Nanobody substitutions against a DUF4279 domain-containing protein

The target is a DUF4279 domain-containing protein from Alphaproteobacteria.

Target sequence: MVALRIFGDPLDPDEITQRLGIEPTGWARKGDTRRTASGRDVVAWSGSWRLDAGIPGDLNTQIGALLTRLPSDPSLWRELSHRYQCDVFCGLFLREGNEGTELQPQILSMLGERGLPLGLDIYGLAD

Starting nanobody, numbered sequentially along the chain: QVQLQESGGGTVQPGGSLKLSCSAAPEGGLRIAEMGWFRQAPGQEREFVAGIGWHGSYTYYADSVKGRFTISRDNAMNAVYLQMNSVKAEDTAVYYCAAKVPLDKDDPYDLEQYWGQGTQVTVSS

Predicted starting complex, target first:
């Protein structure tokens, strides 16, 4: 699971959409409340904007597809990162006790050109 | 199911400091995406105070507490802390710990939010 995430207190999702030229997969304004199927309220702690890679594949495929759809202008990304918290988030669910992957130089360059940190959230084998 | 236990509440003078703690049980195997603090003053809606990502380094604060409160965590203990400095009368409230936990191990964006029982902070001269 790979996504671009942008958080701010406050953050206007419509502004982010306009600046990036692409609709998000998900968004919230600070204080937005939804009720889960279990009946619990979930309150948005900040404004947020999220774009999923939206395709299957390894990390290189997903990150490449995601970033290709986004502006490459370094000054845009510097301004966004100054005002907001921005990252590329990768959720990894291990299926074996010993797994690995390789990030290609082109993928690392695309992240670096935009000043975007890569966040890895690695879930081990659950009992 | 996540159970949250707050501690550290009490009475403090204006301008003083107080540190709140919250631990999540069971320890170790708990999959937490974020933890944070909310507060509720008498007659008011519960409001966000501070949040911290469990694996990232990001923190975020309500404007009313920026520069005065600091959130931190101890992942080994499944614990989060709120350091309250330069407290004001307006900070008087019941403070609730909150945790965001994935509903489904295969979808980290489908989060449940769990609440503690609350701890009273009273700012009085």
């Amino acid at each position: 699971m790979v996504a671009l995430r942008i958080f701010g207190d406050p953050l206007d999702p419509d502004e982010i959409t306009q600046r990036l030229g692409i609709e998000p997969t998900g968004w919230a304004r600070k204080g937005d409340t939804r009720r889960t199927a279990s009946g619990r309220d979930v309150v948005a702690w900040s404004g947020s904007w999220r774009l999923d890679a939206g395709i299957p594949g390894d990390l290189n495929t997903q990150i490449g597809a995601l970033l290709t759809r986004l502006p490459s202008d370094p000054s845009l990304w510097r301004e966004l990162s100054h005002r907001y918290q921005c990252d590329v988030f990768c959720g990894l669910f291990l299926r074996e006790g010993n797994e690995g992957t390789e990030l290609q130089p082109q993928i690392l360059s695309m992240l670096g050109e935009r000043g975007l940190p890569l966040g890895l959230d690695i879930y081990g084998l659950a009992d | 199911q996540v159970q949250l236990q707050e501690s550290g509440g009490g009475t403090v003078q204006p301008g003083g400091s107080l540190k709140l703690s919250c631990s999540a049980a069971p320890e170790g195997g708990l999959r937490i995406a974020e933890m944070g603090w909310f507060r509720q003053a008498p007659g008011q809606e519960r409001e966000f105070v501070a949040g911290i990502g469990w694996h990232g380094s990001y923190t975020y604060y309500a404007d009313s507490v920026k520069g005065r409160f600091t959130i931190s965590r101890d992942n080994a203990m499944n614990a989060v802390y709120l350091q309250m400095n330069s407290v004001k009368a307006e900070d008087t409230a019941v403070y609730y710990c909150a945790a965001k936990v994935p509903l489904d191990k295969d979808d980290p964006y489908d989060l449940e939010q769990y609440w503690g029982q609350g701890t009273q902070v009273t700012v009085s001269s």

All structures and binding effects described here are computed, not measured.

The first candidate, A98F/P102K, changes the binder's CDR3, where A98 rests against target W45 and P102 grazes target Y123. It is predicted to engage the target less tightly than its parent, the starting nanobody. No reliable bound arrangement emerges. Phenylalanine may crowd W45, or losing proline may relax the loop.

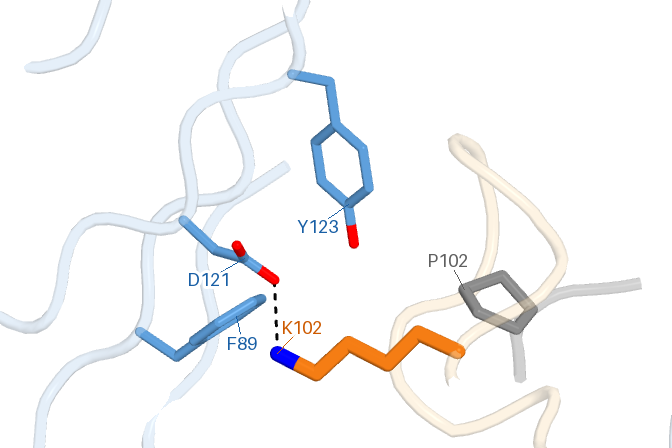
P102K near target F89, D121 and Y123, with the old side chain gray, the new one orange and target residues blue. These views use one predicted model apiece and draw its polar contacts as dashes; some don't hold up in repeat predictions, and the text doesn't count them.

G36Q/D110R replaces CDR1 G36, which brushes target W45, and CDR3 D110, which brushes target R34. Built from the parent, this variant is the weaker predicted binder. Its position on the target is uncertain, but arginine could repel R34, and glutamine may not fit where glycine sits.

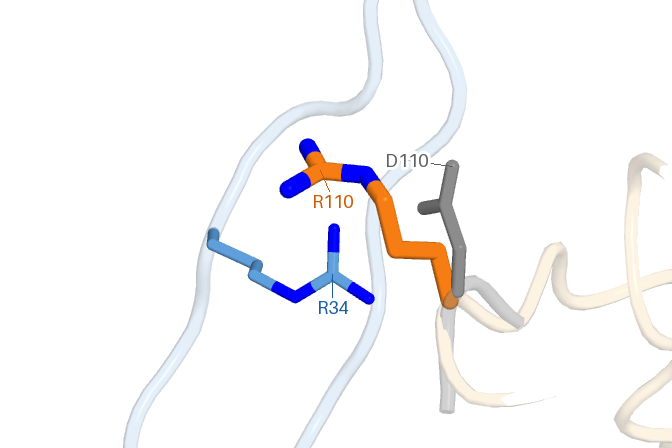
D110R beside target R34, with the variant laid onto the parent's pose.

In G51W/Y114W, tryptophans replace CDR2 G51, at the edge of target W45, and CDR3 Y114, which lies against target R40. The predicted grip on the target loosens. The new contacts cannot be assigned with confidence; a bulky ring in place of glycine is one plausible problem.

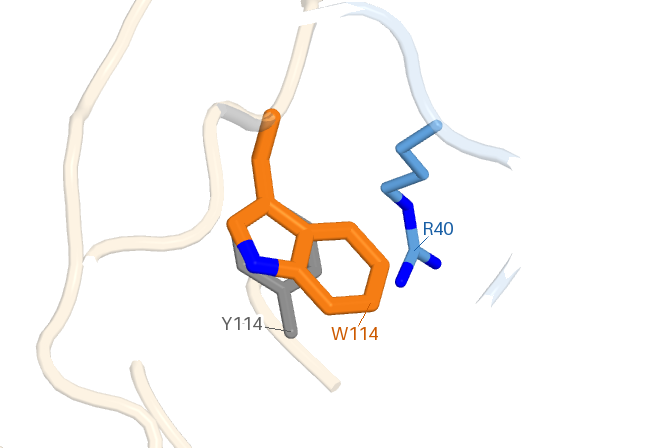
Y114W beside target R40, with the variant superimposed on the parent's pose.

G51M/T59N alters the same glycine along with CDR2 T59, whose backbone hydrogen-bonds to target Q85. Engineered into the parent, the pair loosens predicted binding. No dependable complex results. Methionine may lack room near W45, while asparagine could affect a backbone bond only indirectly.

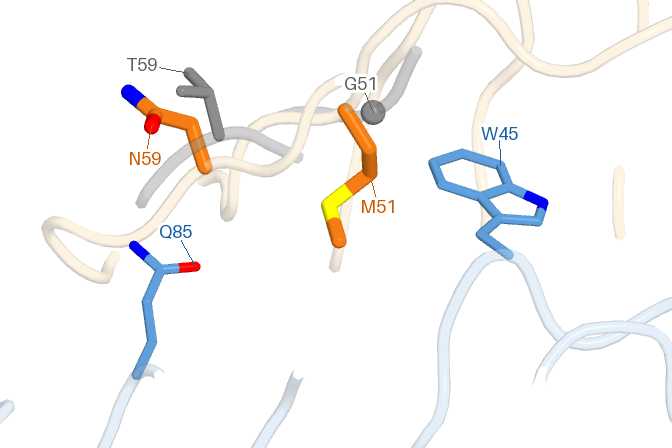
G51M and T59N with target W45 and Q85.

Y58D/Y60H replaces CDR2 tyrosines: Y58 leans on target Q85, and Y60 on target W45 and S46. Set against the parent, the variant is predicted to bind more weakly. Its placement is unresolved, though smaller, more polar side chains would probably cover this surface less well.

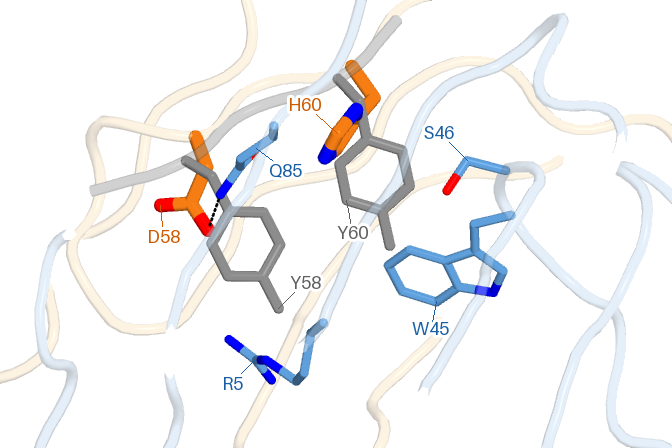
Y58D and Y60H among target R5, W45, S46 and Q85.

G51E/Y58V again changes the binder's glycine near target W45 and its tyrosine against target Q85. The nanobody bearing it is expected to engage less tightly than the parent. With no trustworthy geometry, possible causes include a buried glutamate charge and the short reach of valine.

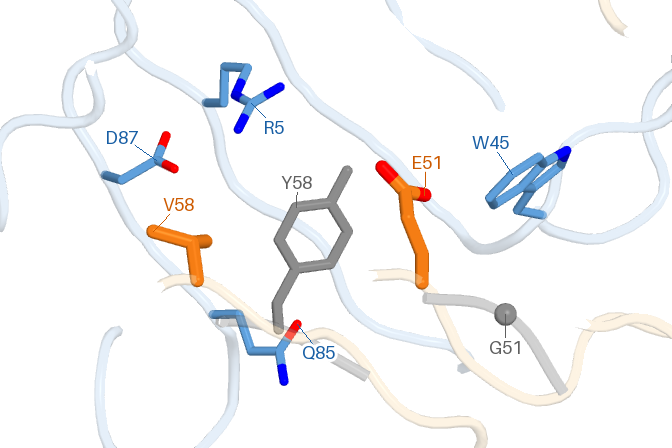
G51E and Y58V near target R5, W45, Q85 and D87.

Y60M/E112W removes the binder's ring against target W45 and S46, together with CDR3 E112. That glutamate hydrogen-bonds to target T36 and S38 and forms a salt bridge with target R40. The variant is computed to be the weaker binder. It finds no convincing fit, perhaps because tryptophan cannot reproduce the carboxylate's interactions or methionine the flat ring.

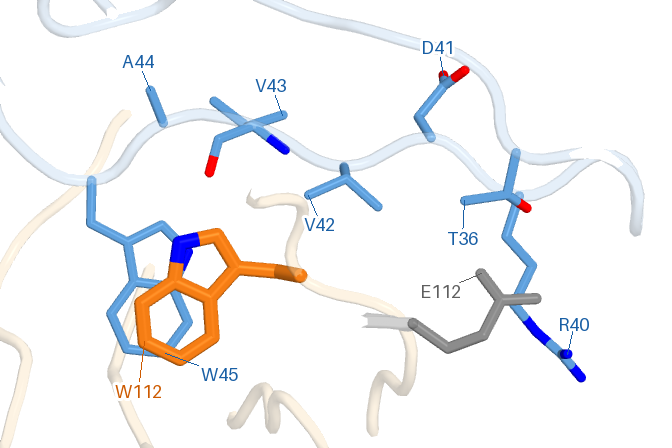
E112W near target T36, R40, V42 and W45, with the variant placed on the parent's pose.

P102Y/E112L changes the CDR3 proline that skims target Y123 and the glutamate held by target T36, S38 and R40. The modelled grip loosens, and the binding mode is unclear. Leucine offers this polar patch neither charge nor side-chain hydrogen bonds, although the proline's loss may also matter.

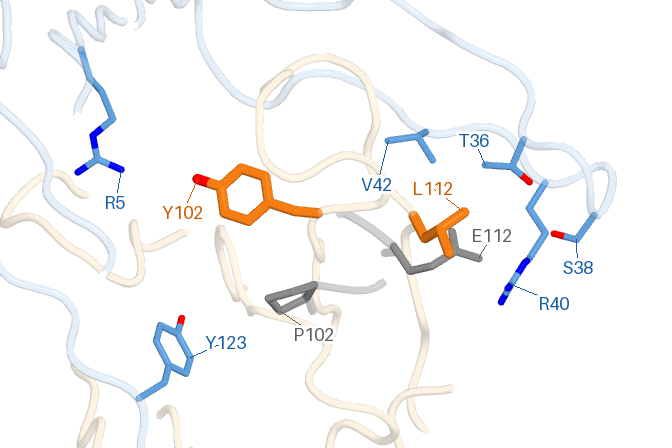
P102Y and E112L with target T36, S38, R40 and Y123.

G51M/T59Q revisits the CDR2 residues beside target W45 and Q85. In the parent, these substitutions are predicted to loosen binding. Again the complex is poorly defined. Asparagine and glutamine at 59 fare alike, which casts suspicion on the shared G51M without isolating it.

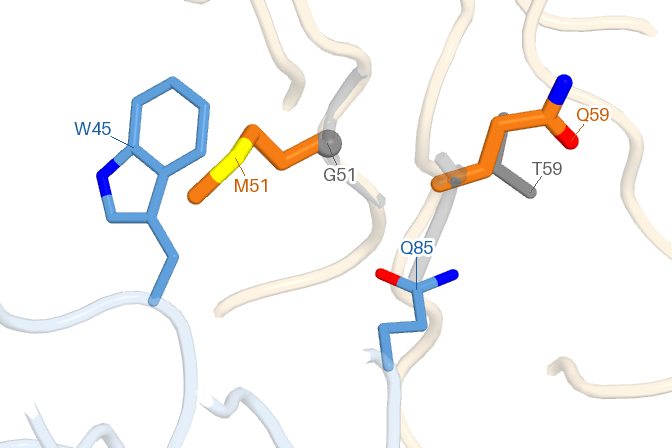
G51M and T59Q by target W45 and Q85, with the variant overlaid on the parent's pose.

P108I/Q113W lies within CDR3. P108 nestles against target M1 and F93, while Q113 contacts target V42 and W45 and hydrogen-bonds to the backbone of target V43. Compared with the parent, the variant binds more weakly in the prediction. No clear arrangement appears. Tryptophan removes the hydrogen-bonding amide, and isoleucine may change the loop's shape.

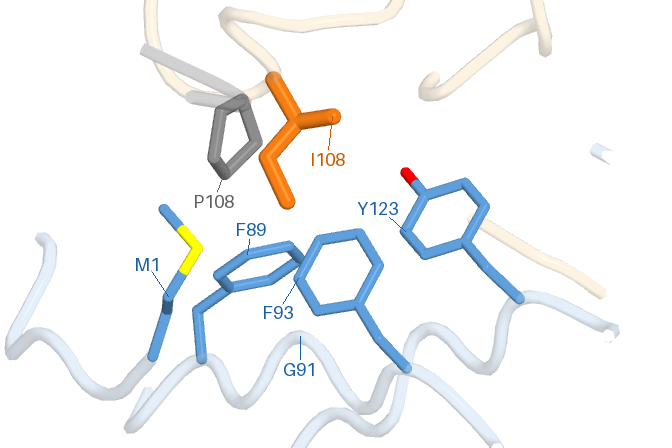
P108I near target M1, F89, F93 and Y123.

G51P/P108I introduces proline at the CDR2 glycine next to target W45 and removes the CDR3 proline against target M1 and F93. This binder is predicted to engage less tightly than the parent. Its contacts are indeterminate. Both substitutions alter backbone flexibility, so either could distort the binding surface.

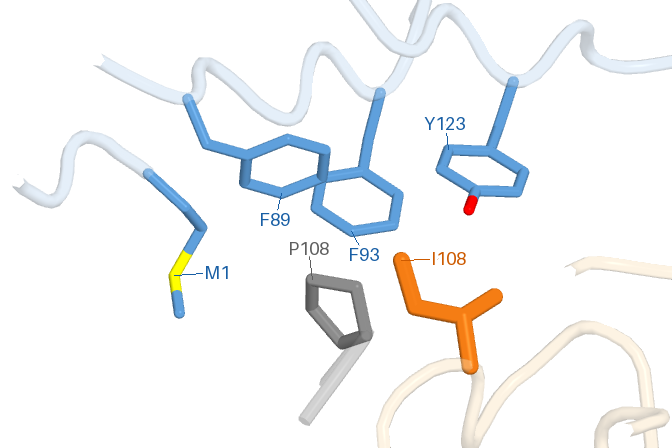
P108I with target M1, F89, F93 and Y123.

K100L/Y114H replaces CDR3 K100, which lies along target W45, and Y114, against target R40. The variant is expected to be the weaker binder, so the starting nanobody remains the parent. The complex cannot be placed reliably. Branched leucine may follow the tryptophan ring less well than lysine's long, flexible chain.

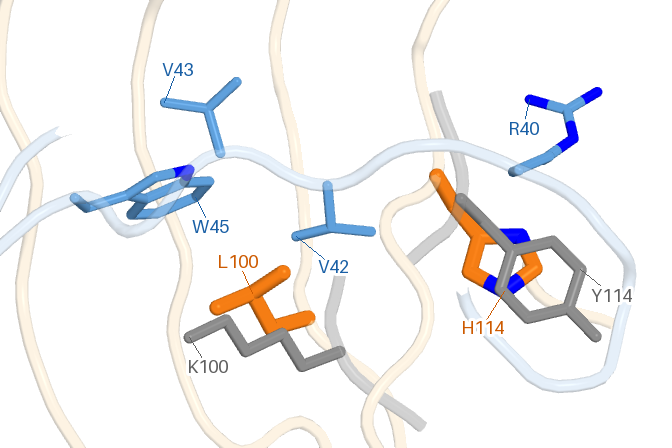
K100L and Y114H with target R40, V42, V43 and W45.

A98V/D106E modestly enlarges the CDR3 alanine against target W45 and D106, which has no lasting target contact. The predicted grip neither tightens nor loosens appreciably, and the parent is kept. V98 still meets W45, E106 just reaches target M1, and the binder's T59 loses its backbone bond to target Q85. Position 98 seems to have room for valine, with no evident benefit.

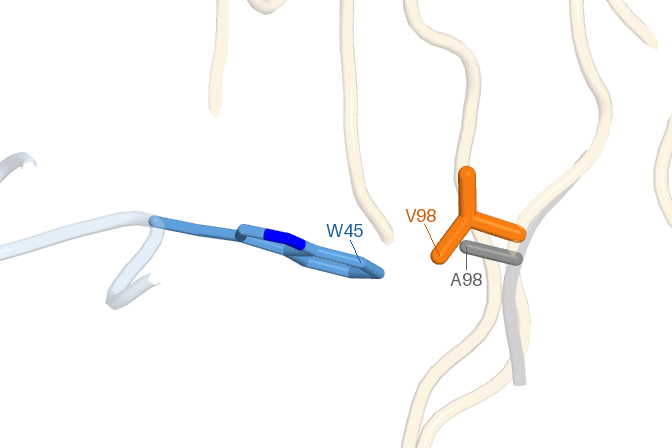
A98V beside target W45.

H55F/D106R changes CDR2 H55, which sits against target D121, and the unengaged CDR3 D106. Engineered into the parent, the pair tightens predicted binding, and this candidate becomes the new parent. F55 settles on target F89 and G119, and R106 lies against target F93. Binder S57, Y58 and K100 gain hydrogen bonds to target Q85, the D9 backbone and the V43 backbone, respectively, while T59 loses its bond to Q85. Phenylalanine plausibly suits the nonpolar strand surface better than histidine, and arginine can reach and lie flat on an aromatic ring. Their separate contributions are unknown.

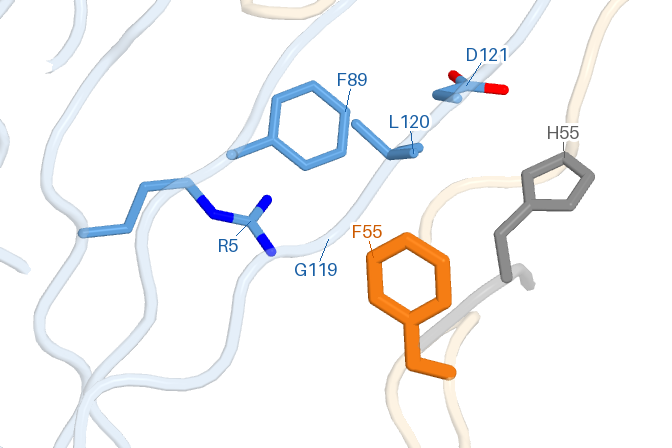
H55F among target R5, F89, G119, L120 and D121.

Y60Q/Y114Q puts glutamine in place of binder Y60, against target W45 and S46, and Y114, now only skimming target R40. Against the new parent, the variant is predicted to bind far more weakly. No credible complex emerges. Since Y114 makes so little contact, losing the ring at 60 is the likelier cause.

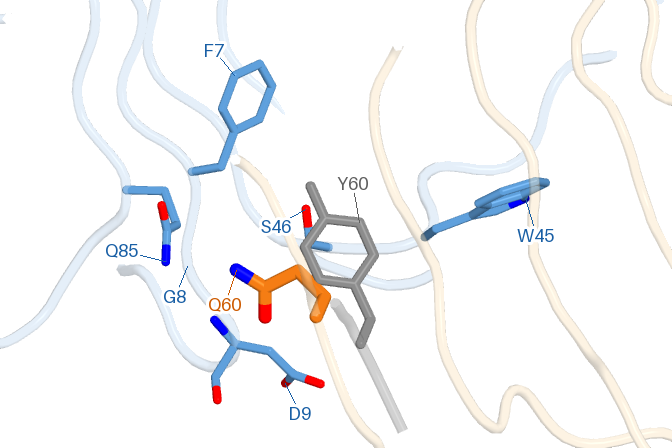
Y60Q near target F7, G8, D9, W45, S46 and Q85.

L30Y/L111V changes CDR1 L30, which makes no persistent target contact, and CDR3 L111, whose backbone hydrogen-bonds to target R34. The binder bearing it is predicted to engage far more tightly than the parent, and replaces it. Y30 also stays off the target, while V111 gives up that bond and only grazes target R34, T36 and V42. Elsewhere, binder F55 adds contact with target L120, Y60 reaches target D9, and Y58 trades its D9 backbone bond for one to target S46. Binder F48 and K105 leave target W45 and F93, respectively. The substituted residues' own contacts do not explain the gain; the loops may seat differently.

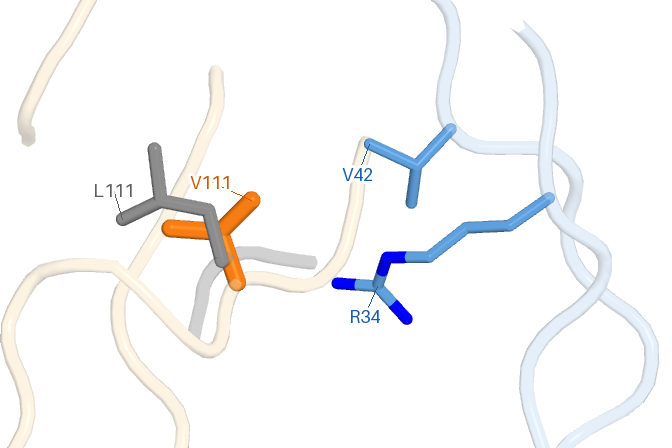
L111V beside target R34 and V42.

K105Y/Y114E replaces CDR3 K105, which rests on target Y123, and Y114, at the fringe of target R40. Built from the current parent, it is predicted to be neither clearly stronger nor weaker, and is not carried forward. Y105 contacts both target F93 and Y123, and E114 forms a salt bridge with R40. Binder R31 gains a hydrogen bond to the backbone of target I122, and the Q113 backbone gains one to R40. The added contacts may only repay the cost of shedding water from these groups.

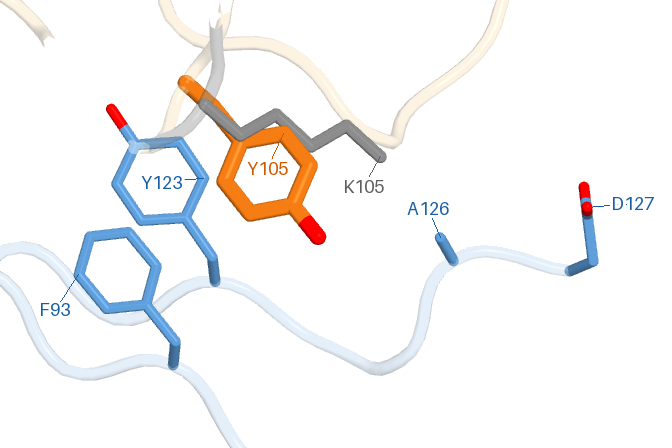
K105Y near target F93, Y123, A126 and D127.

Y58S/Y60E returns to the CDR2 tyrosines. Y58 now covers target F7, G8 and Q85 and hydrogen-bonds to the G8 backbone and S46, while Y60 spans target D9, W45 and S46. The predicted grip loosens greatly, and the parent stays. S58 makes just a hydrogen bond to Q85, and E60 touches G8 and S46 but loses W45. Binder F48 regains W45 and E112 its salt bridge with target R40, without compensating. The likely cost is lost aromatic surface, possibly worsened by an acid near D9.

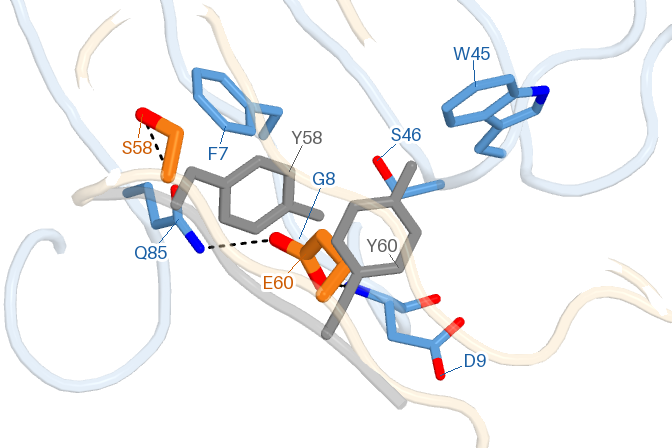
Y58S and Y60E with target F7, G8, D9, W45, S46 and Q85.

The best design overall is L30Y/H55F/D106R/L111V. It is predicted to bind far more tightly than the starting nanobody, through a confidently modelled interface.

Final sequence: QVQLQESGGGTVQPGGSLKLSCSAAPEGGYRIAEMGWFRQAPGQEREFVAGIGWFGSYTYYADSVKGRFTISRDNAMNAVYLQMNSVKAEDTAVYYCAAKVPLDKRDPYDVEQYWGQGTQVTVSS

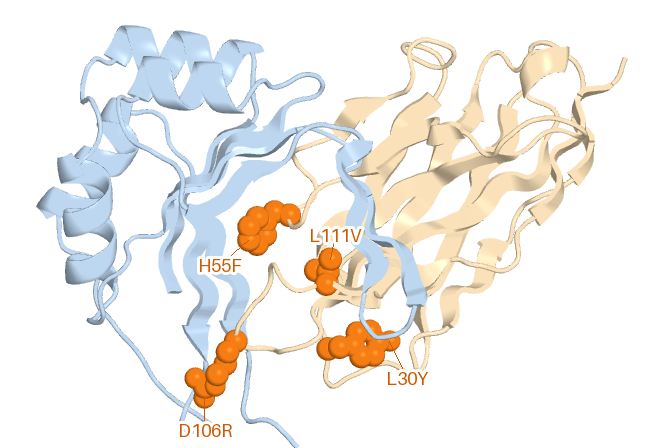
The final complex, with the target pale blue, the binder pale orange and side chains that differ from the start as orange spheres.

The predictions favor a binder that surrounds target W45, here with E34, F38, Y60, A98, K100 and Q113, the K100 and Q113 side chains also bonding to the target V43 backbone. They favor tyrosines at binder 58 and 60 over the target's F7–D9 and W45–S46 patches, and aromatic W54 and F55 against target F89. In CDR3, R106 meets target F93, P108 and Y109 cover target M1, and E112 supplies hydrogen bonds to target T36 and S38. CDR1 R31 pairs with target D121. Y30 and V111 are favored together despite little direct contact.

Every candidate that replaces binder G51, Y58, Y60, P102, P108 or E112 has weaker predicted binding, as does the one with phenylalanine at 98. These substitutions all come in pairs, so the blame at any single position is tentative. On that evidence, the predictions favor keeping the glycine, the prolines, the CDR2 rings and the carboxylate, and avoiding extra bulk beside target W45.